Biochemist: The target is a cupin type-2 domain-containing protein: MDIQRNGATPSTPGPEAHFTGQVRMDMRFSRPDPARVGGVMITFEPGARTHWHTHPLGQTLIVTAGLGWAQQEGGPITEIRPGDIVWFAPGERHWHGATPTIAMTHIAIAEALDGVSVDWAEAVSDTQYRAGPG

The starting nanobody is: QWQLVESGGGLVQAGGSLRLSCTASGFTVSDYLHGWYRQTAGNEREWVAFIFASGNTMYADSVKGRFTISRDNAKNTVYLQMNSLKPEDTAVYYCATIRVNRERGGKIERYWGQGTPVTVSS

Structural biologist: The structures and binding effects all come from a computer model's assessment of the interface, not from measurement.

Biochemist: Numbering each chain sequentially, what does Met58Tyr + Ile98Leu do in the nanobody?

Structural biologist: It scores above the starting design and becomes the current lead. In CDR2, Tyr58 keeps methionine's contact with target Val116 and also reaches target Asp119, adding packing and a hydrogen bond. In CDR3, Leu98 rests against target Leu113 as isoleucine does. Binder Arg110 loses its salt bridge to target Asp114. The new hydrogen bond may explain the gain, but neither replacement is tested alone.

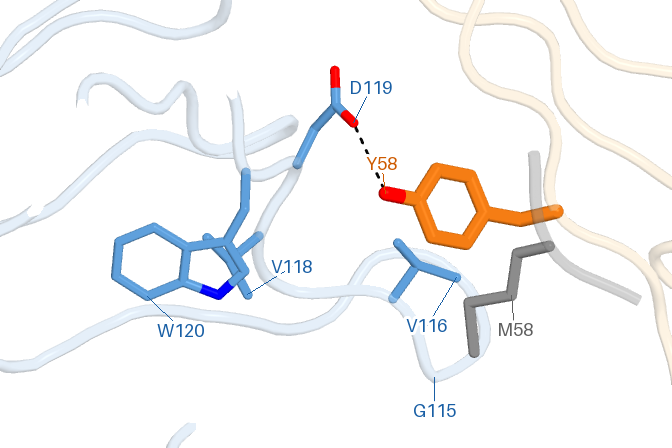
Met58Tyr is shown with the old side chain in gray, the new one in orange, and target residues including Val116 and Asp119 in blue. Dashes in these pictures mark polar contacts in a single prediction; the text goes by what most predictions agree on, which may be fewer bonds.

Biochemist: What about Phe50Asn + Asn56Lys + Tyr58Ile + Ile108Tyr?

Structural biologist: That mutant is far inferior by the score. It has no reliable bound structure, so its contacts are unknown. In the current lead, Phe50 covers target Leu113, Asp114 and Val116, Asn56 and Tyr58 hydrogen-bond to target Asp119, and Ile108 meets target Leu57 and Pro90. Disturbing any of these could matter.

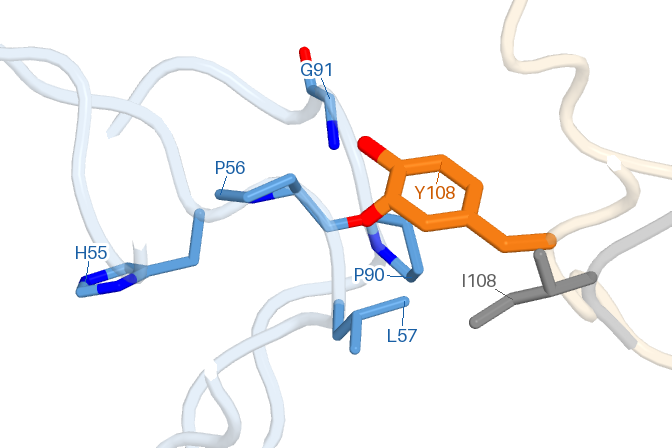
Ile108Tyr is shown with target Pro56, Leu57 and Pro90.

Biochemist: And Phe52Leu on its own?

Structural biologist: It is predicted to destabilize the complex severely. The binder's Phe52 ring lies against target Pro56, Val116 and Asp119. The mutant cannot be placed with confidence, but I infer that a smaller, branched hydrophobic side chain cannot replace that broad, flat surface.

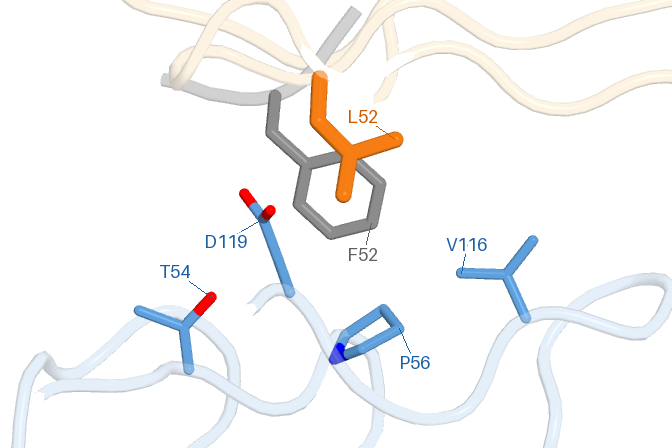
Phe52Leu appears beside target Pro56, Val116 and Asp119.

Biochemist: How does Phe50Val + Ser54Thr + Leu98Val + Ile108Met fare?

Structural biologist: It scores below the current lead. Val50 only grazes target Val116, and both new valines lose contact with target Leu113. Thr54 keeps the hydrogen bond to target Asp119 and packs there, while binder Asn56 stops packing on it. Met108 reaches target Pro56, Leu57 and Leu113, and the Arg110 salt bridge returns. Those gains apparently fail to offset the shorter side chains at 50 and 98.

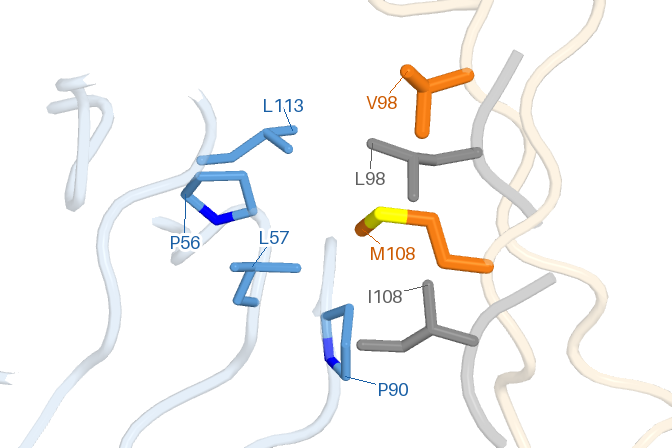
Ile108Met and Leu98Val are drawn with target Pro56, Leu57, Pro90 and Leu113.

Biochemist: What happens with Phe52Leu + Ala53Ser + Tyr58Gln + Arg110Val?

Structural biologist: The combination is expected to hurt badly, and no dependable pose emerges. It removes both rings that meet target Asp119, whereas binder Ala53 has no steady contact to lose. Phe52Leu is very damaging alone, so this says little about its companions.

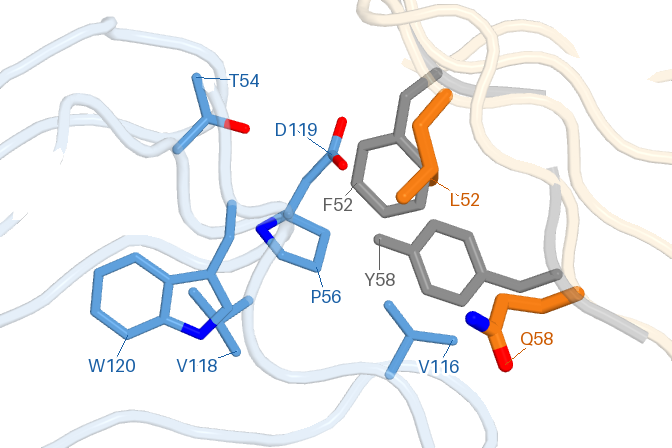
Phe52Leu and Tyr58Gln are shown with target Pro56, Val116 and Asp119.

Biochemist: And His34Asn + Ala53Lys + Val100Leu + Gly105Lys?

Structural biologist: This set is predicted to stabilize the complex, and all four replacements join the current lead. Leu100 lies against target Pro90, as valine does, while positions 34, 53 and 105 make no lasting target contact before or after. Binder Ile108 trades target Pro90 for Leu113, and Arg110 regains its salt bridge to target Asp114. CDR3 may settle differently, but the contacts single out no cause.

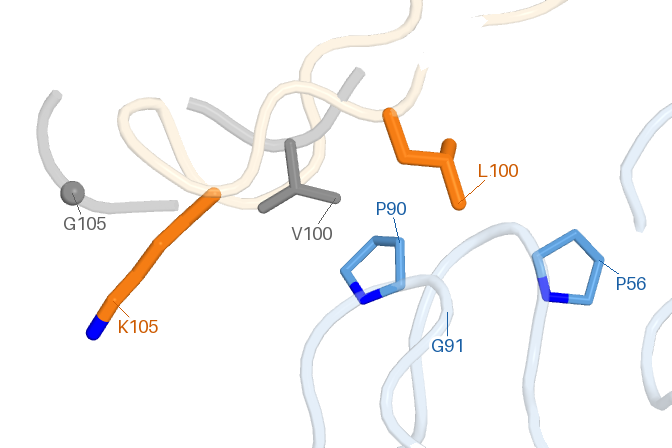
Val100Leu and Gly105Lys appear with target Pro56, Pro90 and Gly91.

Biochemist: What does Phe50Lys + Tyr58Leu + Leu100Thr + Arg102Ser do?

Structural biologist: It scores far below the current lead, and its placement is uncertain. Lys50 puts a charge where a ring covers target Leu113 and Val116, and Leu58 cannot hydrogen-bond to target Asp119. Both are plausible costs, although the other replacements also alter residues near target Pro90.

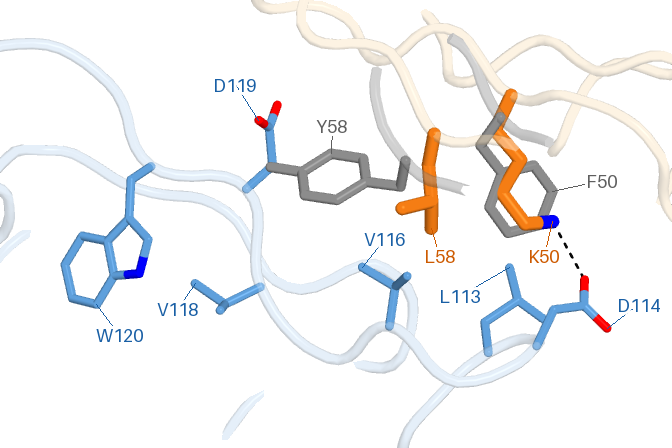
Phe50Lys and Tyr58Leu are drawn with target Leu113, Asp114, Val116 and Asp119.

Biochemist: How about Arg110Leu alone?

Structural biologist: It is superior by the score and becomes the current lead. The salt bridge to target Asp114 disappears, and Leu110 finds no steady target partner. Elsewhere, binder Leu98 gains target Pro56, while Ile108 leaves target Leu57 and Leu113 for Pro90. The benefit may come from this CDR3 repacking. Salt bridges can be worth little, since both charges must shed water to pair.

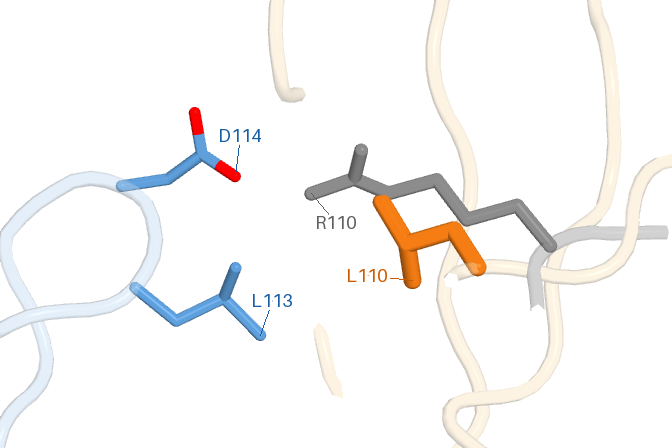
Arg110Leu is shown with target Leu113 and Asp114.

Biochemist: What comes of Phe50His + Tyr58Lys + Leu98Met + Leu100Tyr?

Structural biologist: These are predicted to destabilize the complex greatly. His50 keeps target Leu113 and hydrogen-bonds to Asp114, but loses Val116. Lys58 still touches target Val116 without bonding to Asp119, and Met98 loses target Leu113. Tyr100 meets target Ala89 and Pro90, binder Leu33 reaches target Leu113, and binder Arg102 pairs with target Glu92. These additions seem unable to repay the losses at the center.

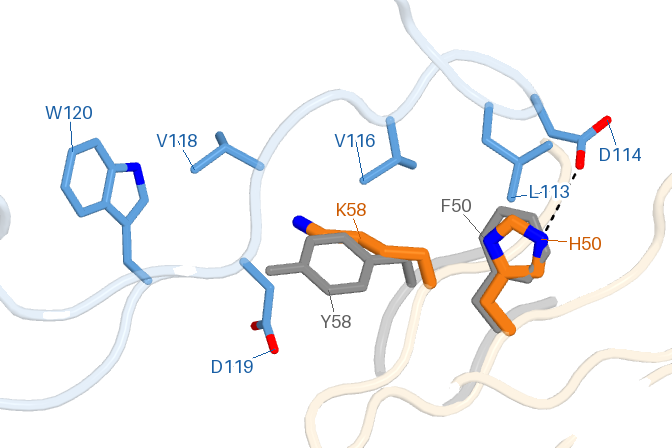
Phe50His and Tyr58Lys appear with target Leu113, Asp114, Val116 and Asp119.

Biochemist: And Tyr58Trp?

Structural biologist: Tryptophan is inferior to tyrosine by the score. It preserves the packing against target Val116 but loses the hydrogen bond to Asp119. As a single replacement, it suggests that tyrosine's hydroxyl supplies something a larger ring does not.

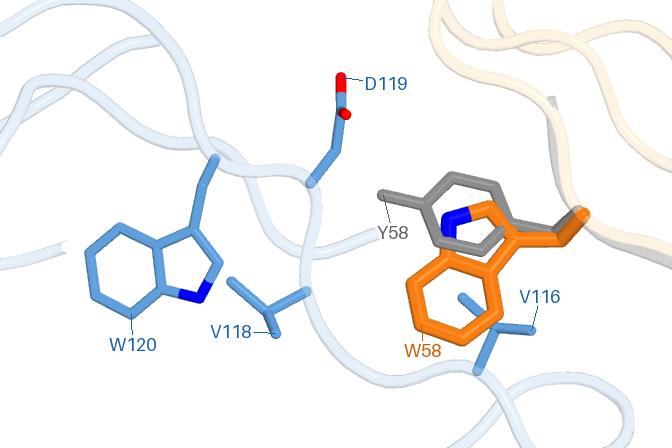
Tyr58Trp is drawn with target Val116, Val118, Asp119 and Trp120.

Biochemist: What about Leu33Phe + Phe52Trp + Ser54His + Asn56Ala?

Structural biologist: That mutant scores far below the current lead, with no trustworthy pose. It replaces Ser54 and Asn56, both hydrogen-bond partners of target Asp119, and enlarges residues 33 and 52 near target Pro56. Lost polar contacts or crowding could be responsible.

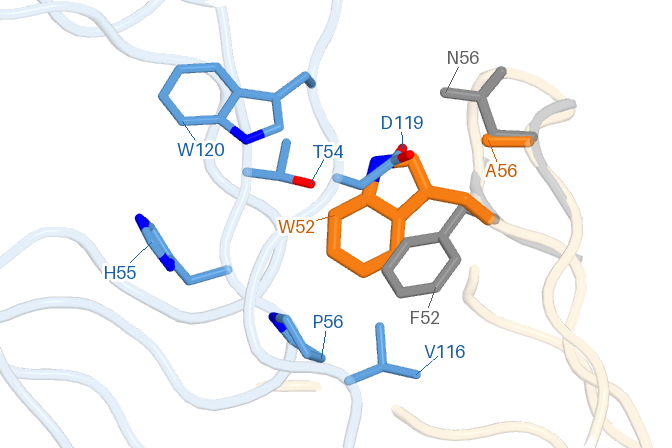
Phe52Trp and Asn56Ala are laid onto the earlier design's pose, with target Pro56, Val116, Asp119 and Trp120.

Biochemist: What does Asn101Pro do?

Structural biologist: It scores about level with the current lead and is not kept. Neither residue makes steady contact with the target, which may be why this CDR3 position tolerates a rigid proline. Binder Leu33 gains packing against target Leu113, without evident benefit.

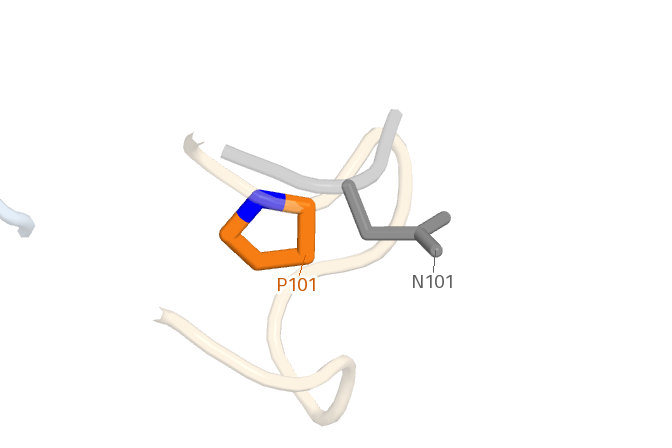
Asn101Pro is shown with no target residue close enough to draw.

Biochemist: And Phe50Pro?

Structural biologist: Here proline is expected to hurt severely. The bound arrangement is uncertain, but the aromatic ring that covers target Leu113, Asp114 and Val116 is gone. Proline also lacks a backbone hydrogen-bond donor, so it might disturb the nanobody's own fold.

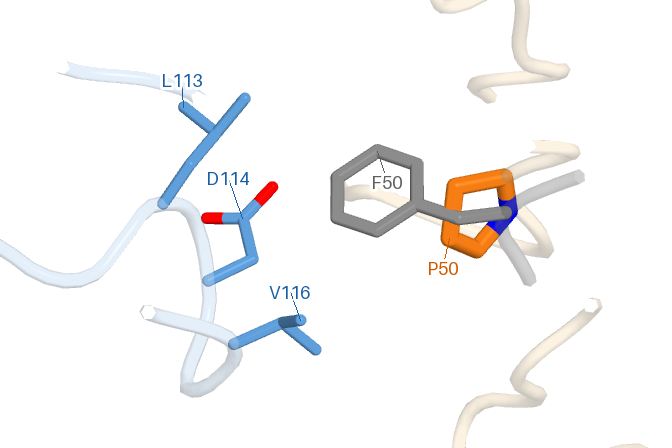
Phe50Pro appears with target Leu113, Asp114 and Val116.

Biochemist: How does Phe50Asp + Phe52Trp + Asn56His + Leu98Met compare?

Structural biologist: By the score it is far inferior, and no convincing complex is predicted. All four original residues touch the target. Asp50 would bring a negative charge near target Asp114 and its hydrophobic neighbors, a likely penalty that cannot be separated from the other replacements.

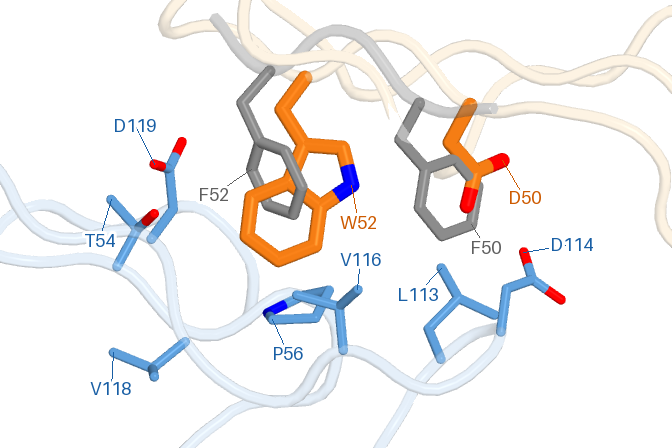
Phe52Trp and Phe50Asp are drawn with target Pro56, Leu113, Asp114, Val116 and Asp119.

Biochemist: What about Asn56Leu alone?

Structural biologist: It is predicted to destabilize the complex sharply. Binder Asn56 hydrogen-bonds to target Asp119 and to the backbone of target Trp120. Leucine is similar in size, but its side chain can form neither bond. Even without a reliable mutant structure, that points to the amide's polarity as the important feature.

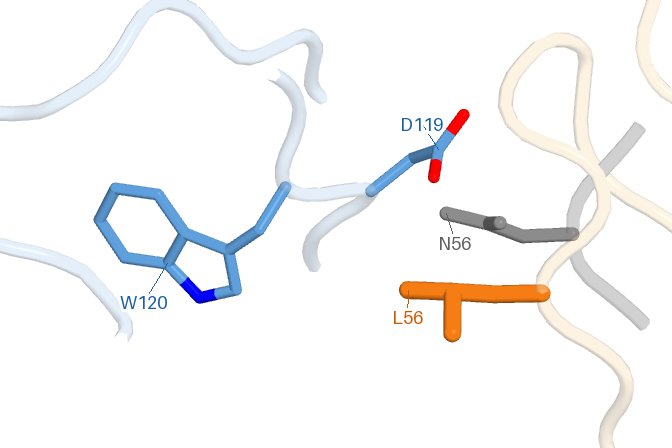
Asn56Leu is shown with target Asp119 and Trp120.

Biochemist: And Phe50Ile?

Structural biologist: Isoleucine scores far below phenylalanine and leaves the pose unresolved. Hydrophobic character alone therefore seems insufficient. Spanning the target loop from Leu113 to Val116 probably takes the ring's shape and reach.

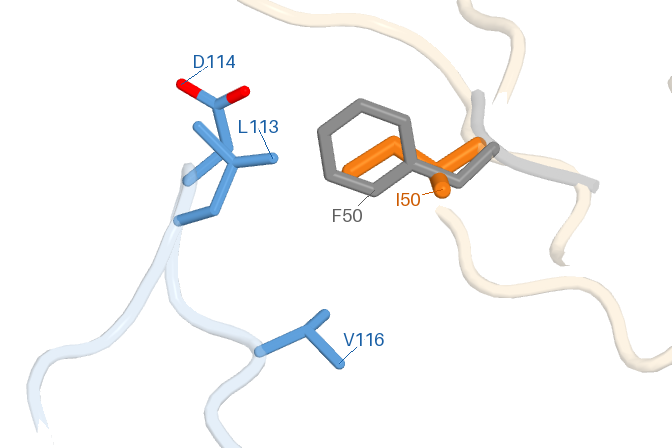
Phe50Ile appears with target Leu113, Asp114 and Val116.

Biochemist: What happens with Phe50Trp + Ser54Thr + Tyr58Phe + Leu100Pro?

Structural biologist: Together they are expected to hurt greatly. Trp50 touches target Leu113 and Val116 and hydrogen-bonds to the Leu113 backbone, but loses Asp114. At target Asp119, Phe58 lacks tyrosine's hydrogen bond, Thr54 keeps serine's and adds packing, and Asn56 loses its packing. Position 100 has no steady contact either way. The missing hydroxyl and the bulkier ring are both suspects, though neither is isolated.

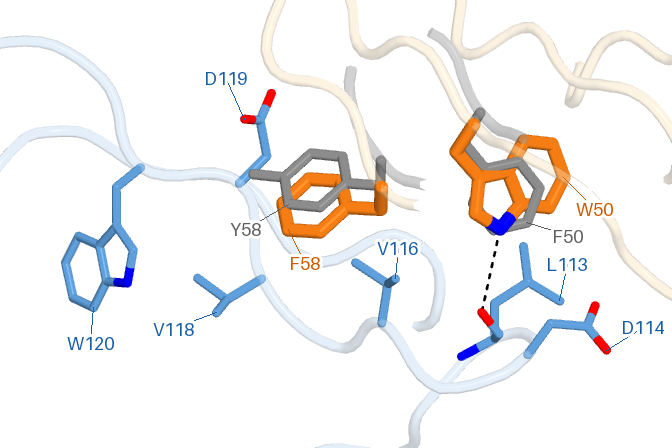
Phe50Trp and Tyr58Phe are drawn with target Leu113, Asp114, Val116 and Asp119.

Biochemist: Which design is best overall?

Structural biologist: The one carrying His34Asn + Ala53Lys + Met58Tyr + Ile98Leu + Val100Leu + Gly105Lys + Arg110Leu. It scores far above the start, and its interface is predicted with confidence. Its sequence is: QWQLVESGGGLVQAGGSLRLSCTASGFTVSDYLNGWYRQTAGNEREWVAFIFKSGNTYYADSVKGRFTISRDNAKNTVYLQMNSLKPEDTAVYYCATLRLNRERKGKIELYWGQGTPVTVSS

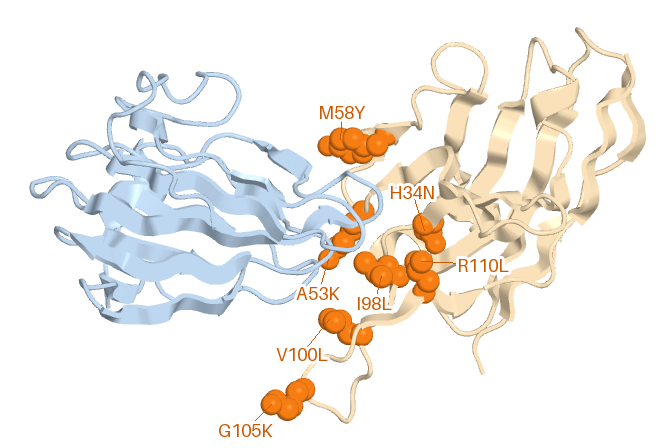
The whole final complex shows the target in pale blue, the binder in pale orange, and side chains that differ from the start as orange spheres.

Biochemist: So what does this target want from a binder?

Structural biologist: The predictions favor aromatic packing around target Val116, next to hydrogen bonds with Asp119 on a target strand. CDR2 carries most of this. Phe50 covers the target's Leu113 to Val116 loop, and Phe52 spans target Pro56, Val116 and Asp119. Binder Ser54, Asn56 and Tyr58 offer neutral donors to that aspartate, with Asn56 also bonding to the target's Trp120 backbone.

Around them, framework Tyr37 hydrogen-bonds to target Asp114, and framework Trp47 lies against the same loop. CDR3 adds hydrophobic contacts, with Leu98 on target Pro56 and Leu113, and Ile108 on target Pro90. At binder position 110, leucine is favored over a salt-bridging arginine.

The predictions argue against exchanging either phenylalanine for an aliphatic side chain, making Asn56 hydrophobic, or giving up the Tyr58 hydroxyl. Polar, charged or larger residues at 50, and tryptophan at 52, appear only in combinations, all of which score poorly. Positions without steady target contact, such as 101, seem to leave more room for change.